The nanobody covered a largely helical surface of the competence protein TfoX from Bacteroidota, where leucine, alanine and proline side chains lay among a few charged and polar ones. The effects on binding described here were predicted by a model, as were the structures, and experiments might show something different.

Target sequence, possibly a single domain of the protein: MNQLDESGFIALTRMPNIGITLAEHLHEAGIKNPEEFRSIGSEKAFLRIQALMPDACLSQLYALEGAIQGIRWHSLDHGRKEELRFFYNQLNPSSL

Starting nanobody sequence: EVQLVESGGGLVQAGGSLRLSCVASGIIIDDHVMAWYRQPPGNERDWVATIVGDITGYADSVKGRFTVSRDNAKNTLYLQMNSLEPEDTATYYCWDFDRRIWGQGTLVTVSS

A model of the two together, with the target as the first chain:
């Protein structure tokens, strides 16, 4: 991991809801720092993570959205949580 | 019409190799999150491999034997399958996460 990657990883872990594990998932999905993460958005970031790590869960999607908004994920607006849950349920490729 | 069309399946002896292709038409898949799944006879579809830009991920059962790749000039996703085992027998499907579409599938049968 080069110096830019290390500093981007550390910066990711300082965002709300983003611990070491979720920052690792973001890096593995090619999202190296908060600027890239905010640019891609919570839904596309989660799509990449789940496609590479199929047991990614809905609470991780909420964590990602809260991080972008700068709030703890349990403080997300109910309507936004419903939108994210709908998005999450549509990503299940085992459902035909 | 937007579609994904798999090809390259067939009958192969254990230890052999096959290369599957998934040609996209009506869409450009260059920057899409693409994956291969497989459905063994009588079973559910299982994840095999994913490609995101230059990043690839594999199910444990295929690591070191299978390689996913993409040729953007041909708008085609590939799965190179080496050291095939009878347990690899399945219908193989490509999946586009961005468009949420499946191909029709291509059957791979590995005989002992």
């Amino acid at each position: 991991m080069n110096q830019l990657d290390e500093s981007g990883f550390i910066a990711l872990t300082r965002m709300p809801n983003i611990g070491i594990t979720l920052a690792e998932h973001l890096h593995e999905a090619g999202i190296k720092n908060p600027e890239e993460f905010r640019s891609i958005g919570s839904e596309k970031a989660f799509l990449r993570i789940q496609a590479l790590m199929p047991d990614a869960c809905l609470s991780q999607l909420y964590a990602l959205e809260g991080a972008i908004q700068g709030i703890r994920w349990h403080s997300l607006d109910h309507g936004r949580k419903e939108e994210l849950r709908f998005f999450y349920n549509q990503l299940n490729p085992s459902s035909l | 019409e937007v579609q994904l069309v798999e090809s390259g399946g067939g009958l192969v002896q254990a230890g052999g190799s096959l290369r599957l292709s998934c040609v996209a038409s009506g869409i450009i898949i260059d920057d899409h999150v693409m994956a291969w799944y497989r459905q063994p006879p009588g079973n559910e579809r299982d994840w095999v491999a994913t490609i995101v830009g230059d990043i690839t991920g594999y199910a444990d059962s295929v690591k070191g034997r299978f390689t996913v790749s993409r040729d953007n000039a041909k708008n085609t996703l590939y799965l190179q399958m080496n050291s095939l085992e009878p347990e690899d027998t399945a219908t193989y499907y490509c999946w586009d996460f961005d468009r949420r579409i499946w191909g029709q599938g291509t059957l791979v049968t590995v005989s002992s």

Residues were numbered sequentially along each chain, not by an antibody scheme. At the start, the binder's CDR2 lay against target A29, R48, A51 and L52, and CDR1 touched target L47. CDR3 reached target K44, L47, A51, Q90 and P93, while framework residues met target P54, P93 and L96. Each trial made one replacement in the best design so far, called the template, and was compared with it.

Trial 1 introduced G57Y in CDR2, and the variant ranked far lower than the template. The glycine had only grazed target L52, and with tyrosine the binder could not be reliably placed on the target. There was probably too little room for an aromatic ring.

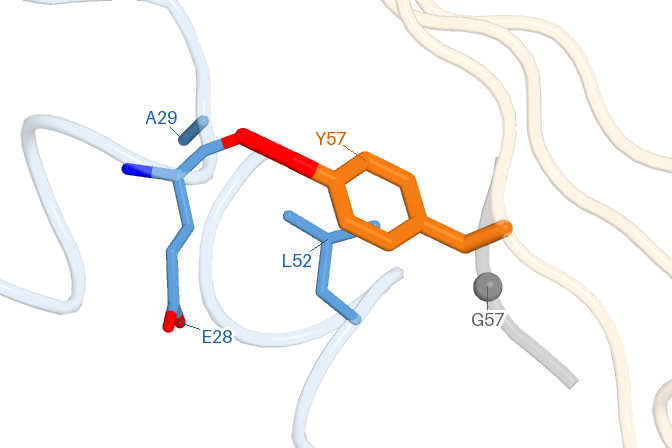
G57Y is shown with the old residue in gray, the new side chain in orange and target E28, A29 and L52 in blue. The close-ups each come from a single predicted structure, whose polar contacts are dashed; the text counts only contacts that most of the models share.

In trial 2, the CDR2 replacement V52I was predicted to be beneficial. Isoleucine rested against target R48 and L52, as valine had, and its extra carbon may have filled the space between them more fully while preserving the branched shape. The gain came despite the loss of a salt bridge between binder D98 and target K44. V52I was carried forward.

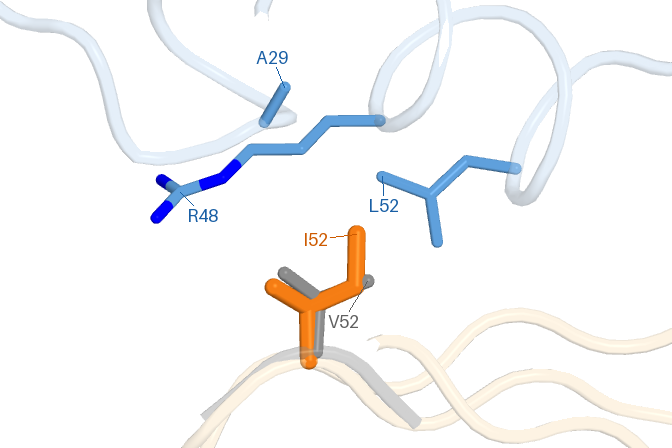
V52I is shown with target A29, R48 and L52.

With T50Y in trial 3, the modelled interaction became much weaker. This CDR2 threonine had formed a hydrogen bond to the backbone of target A51 and lain against A51 and L52. The tyrosine variant had no dependable binding arrangement, which suggested that a large ring could not fit so near the target's main chain.

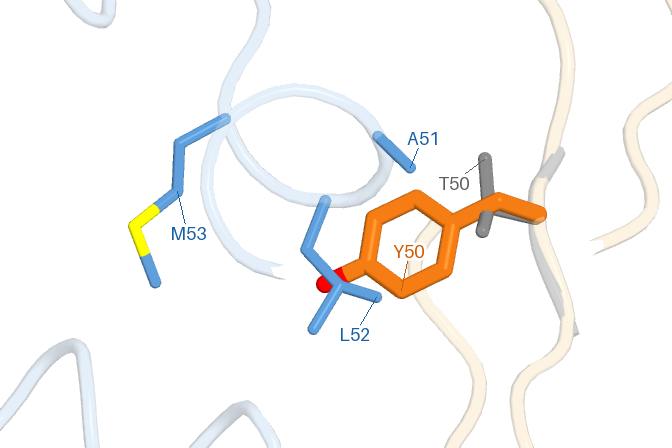
T50Y is laid onto the earlier design's pose, beside target A51, L52 and M53.

Trial 4 tested F97H in CDR3, which was predicted to be severely damaging. Phenylalanine had touched target L47, A51 and P93, whereas histidine left the binder's placement uncertain. A polar ring may have been poorly suited to these nonpolar neighbours, whose side chains offered its nitrogens no hydrogen-bonding partner.

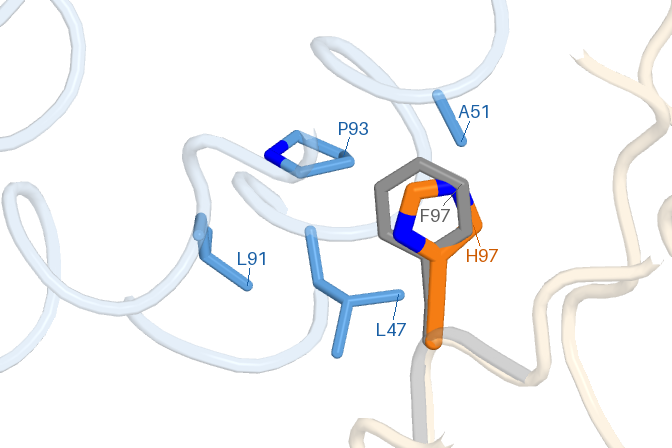
F97H is superimposed on the earlier design's pose, with target L47, A51, L91 and P93.

The CDR2 replacement I55V, in trial 5, ranked far below the template. Isoleucine had spanned target A29 and L52, but the shorter valine reached only L52. Elsewhere, binder R100 lost its hydrogen bond to target Q90, and binder W102 gained contact with target L96. The shorter reach was a plausible cause, although the lost hydrogen bond may have contributed.

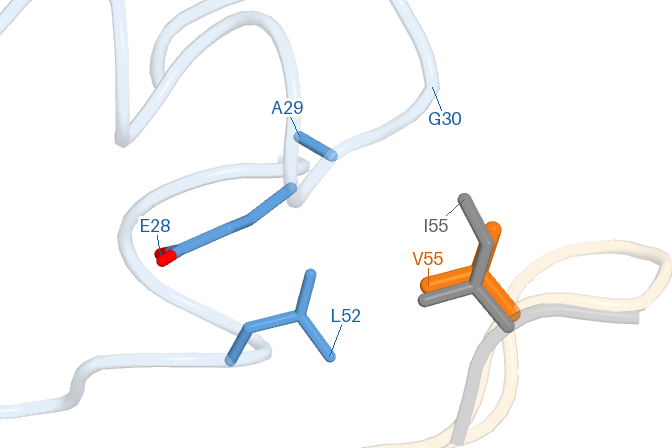
I55V appears with target E28, A29, G30 and L52.

Trial 6 made the replacement R100I in CDR3, and the modelled interaction grew stronger. Arginine had lain against target F87 and Q90 and formed a hydrogen bond to Q90. Isoleucine gave up that bond and F87, stayed against Q90 and added target L91. Nonpolar contact with the leucine apparently outweighed a hydrogen bond from a long, flexible side chain. R100I joined V52I in the template.

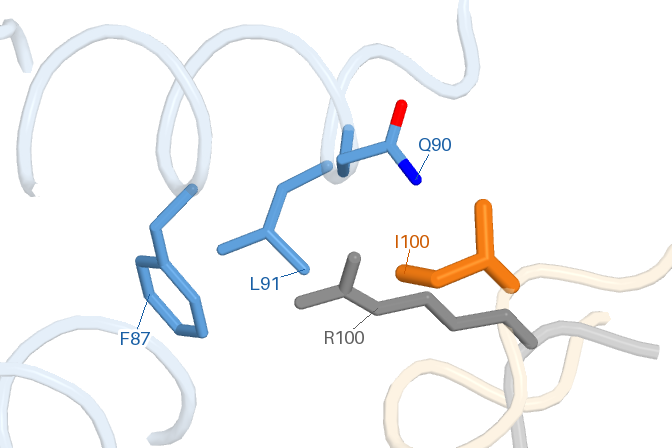
R100I is shown beside target F87, Q90 and L91.

In trial 7, I52L was predicted to be strongly deleterious. Leucine kept this CDR2 position in contact with target R48 but no longer met target L52. Because the two side chains are isomers, shape was the likely explanation: valine and isoleucine both branch next to the backbone and both had touched the two target residues, whereas leucine branches one carbon farther out.

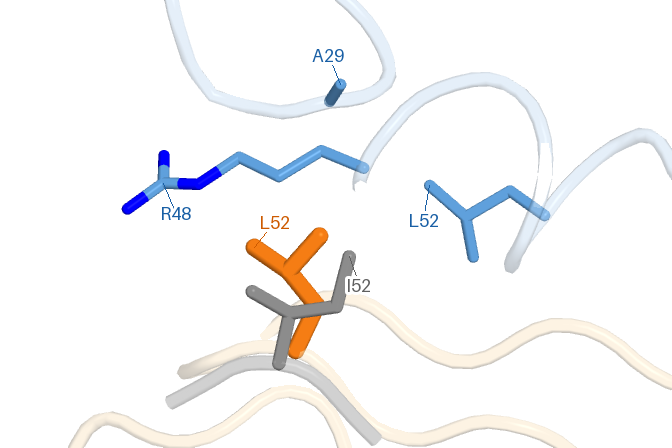
I52L is drawn with target A29, R48 and L52.

Trial 8 placed V33Y in CDR1, giving a variant that ranked much lower. Valine had made a compact hydrophobic contact with target L47. No trustworthy complex emerged with tyrosine, whose bulk may have kept the loop from settling against the target helix.

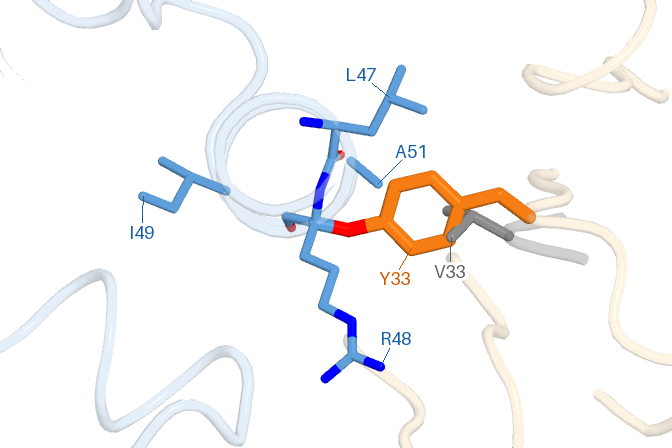
V33Y appears alongside target L47, R48, I49 and A51.

F97G, the CDR3 replacement in trial 9, was predicted to be advantageous. In the template, phenylalanine had rested on target L47 and A51, while glycine only skimmed L47 and L91. Binder W95 meanwhile exchanged its contact with target P93 for one with L47. Removing the ring, or giving the backbone more freedom, may have let the tryptophan take over that hydrophobic surface. The template now carried V52I, F97G and R100I.

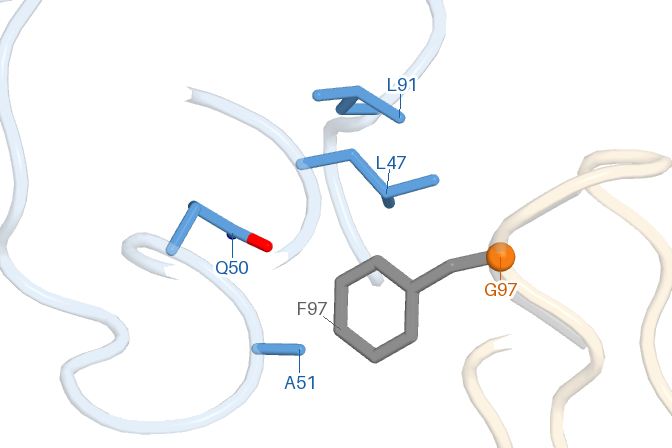
F97G is shown with target L47, Q50, A51 and L91.

In trial 10, V33I in CDR1 greatly weakened the modelled interaction. Isoleucine kept valine's contact with target L47 and added target R48, and binder R45 gained contact with target L96. These additions did not explain the decline. Taken with the tyrosine result, it suggested that the position had little room for anything larger than valine.

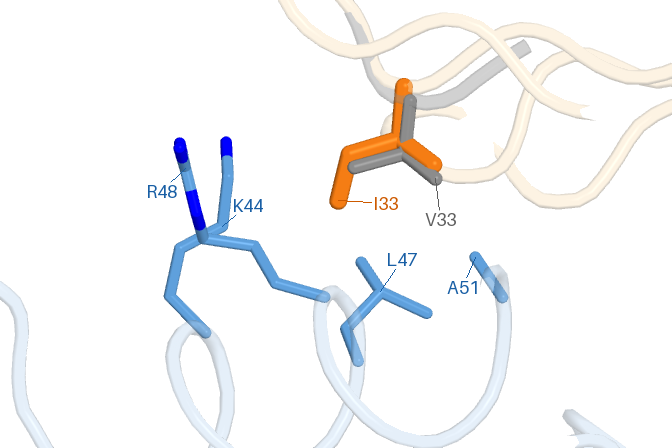
V33I is drawn beside target K44, L47, R48 and A51.

Trial 11 introduced T50A in CDR2, and the design ranked lower. Alanine still touched target A51 but lost both the hydrogen bond to its backbone and the contact with target L52, while binder R45 picked up target L96. Threonine therefore seemed to offer more than small size, supplying a hydroxyl for the target's main chain as well as some nonpolar surface.

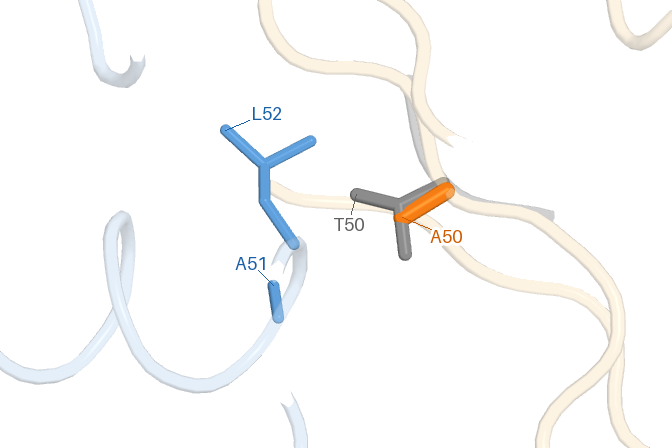
T50A appears with target A51 and L52.

The CDR3 replacement G97A, in trial 12, was predicted to be highly damaging. Alanine made direct contact with target L47, which glycine had scarcely reached, and binder W95 lost its own contact there. The methyl group may have displaced the tryptophan or restricted the loop, without providing the broad nonpolar surface that phenylalanine once had.

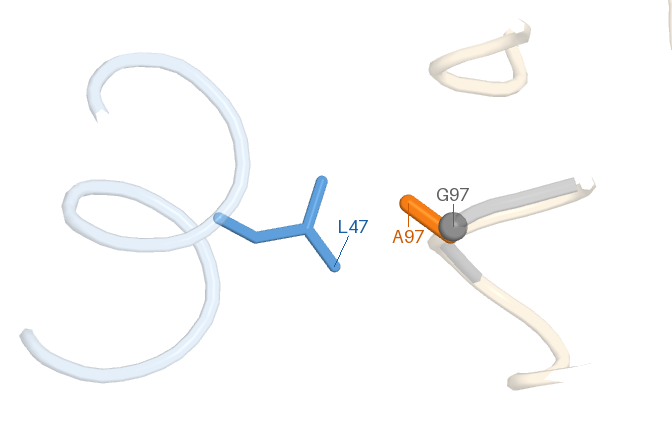
G97A is shown next to target L47.

With I52W in trial 13, the variant ranked far lower than the template. Isoleucine had fitted against target R48 and L52, but tryptophan yielded no reliable binding geometry. Its rigid double ring probably exceeded the space available to this CDR2 residue.

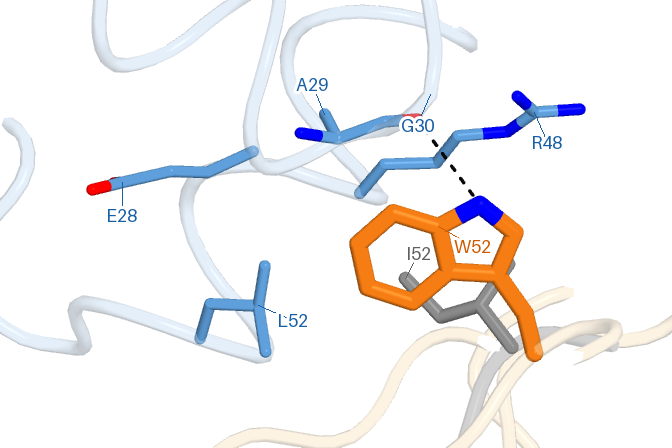
I52W is laid onto the earlier design's pose, with target E28, A29, G30, R48 and L52.

Trial 14 tested T56R in CDR2, which was predicted to be roughly neutral. Threonine and arginine each made only marginal contact with target L52. The side chain probably pointed toward solvent, where extra length and a positive charge mattered little. The template kept its threonine.

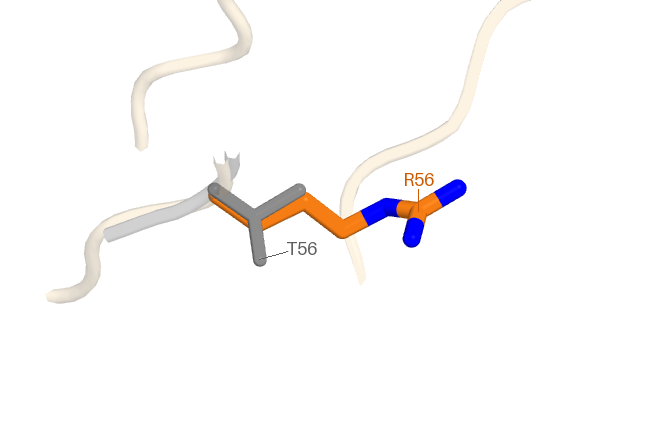
T56R is shown with no target residue close enough to be drawn.

In trial 15, the modelled interaction became weaker with G57A in CDR2. Alanine pressed against target L52, which glycine had only brushed, but binder framework residue W47 lost its contact with L52 and its hydrogen bond to the backbone of target A51. Even a methyl group seemed to crowd this region, consistent with the larger penalty for tyrosine.

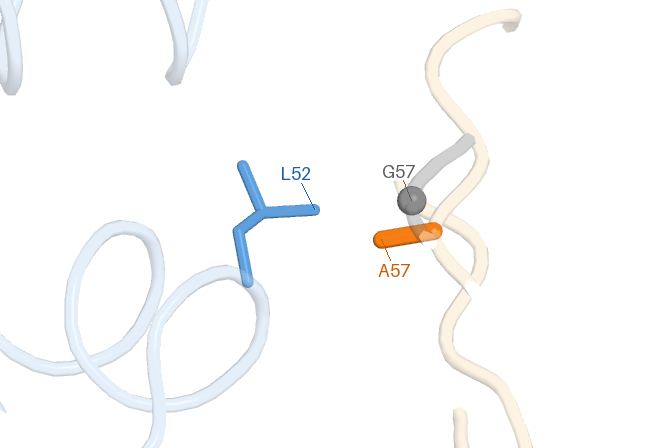
G57A is drawn with target L52.

Trial 16 made the CDR2 replacement I55L, which was predicted to be very deleterious. Leucine retained target A29 and lost target L52, the reverse of what valine had done. Of the three similar side chains, only isoleucine touched both, so the position appeared to depend on a shape able to bridge them.

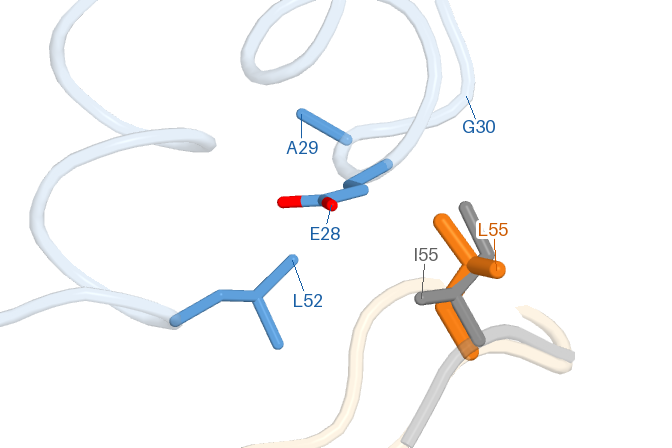
I55L appears beside target E28, A29, G30 and L52.

T50F, in trial 17, ranked much lower than the template. It removed the CDR2 threonine that bonded to the backbone of target A51 and touched A51 and L52, and no convincing placement of the binder was found. Both aromatic replacements here carried larger penalties than alanine, suggesting that crowding added to the cost of the missing hydrogen bond.

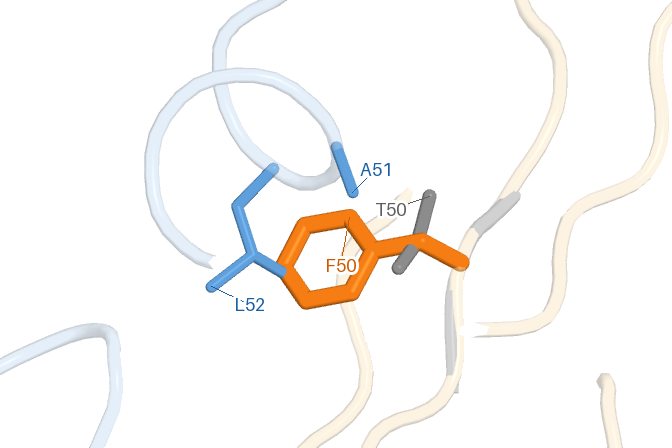
T50F is superimposed on the earlier design's pose, with target A51 and L52.

The best design overall combined V52I, F97G and R100I. It ranked far higher than the starting nanobody, and its interface was predicted with confidence.

Final nanobody sequence: EVQLVESGGGLVQAGGSLRLSCVASGIIIDDHVMAWYRQPPGNERDWVATIIGDITGYADSVKGRFTVSRDNAKNTLYLQMNSLEPEDTATYYCWDGDRIIWGQGTLVTVSS

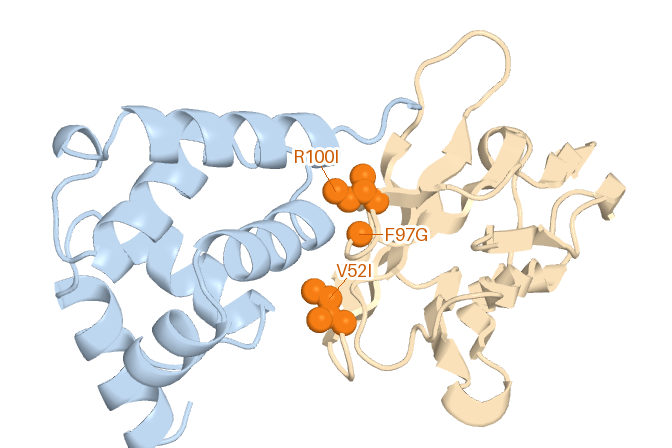
The whole final complex is shown with the target in pale blue, the binder in pale orange and the side chains that differ from the start as orange spheres.

The predictions favored a binder that fitted closely around target L47, R48, A51 and L52 with mostly nonpolar side chains. Binder V33 and W95 covered target L47, while isoleucines at binder positions 52 and 55 linked target L52 to R48 and A29, respectively. Binder T50 and W47 supplied hydrogen bonds to the backbone of target A51. Farther along the surface, isoleucine was preferred to arginine at binder position 100, against target Q90 and L91, and binder W102 covered target P93. The salt bridge from binder D98 to target K44, lost in trial 2, was present again in the final model.

The predictions also favored glycine at binder positions 57 and 97, apparently because it let W47 and W95 reach the target, while position 56 tolerated arginine. They disfavored aromatic rings at binder positions 33, 50, 52 and 57, histidine or alanine at 97, and loss of the threonine hydroxyl at 50. Even conservative replacements, such as isoleucine at 33, leucine at 52, or valine or leucine at 55, were predicted to be very costly, so the length and branching of a side chain appeared to matter as much as its hydrophobicity.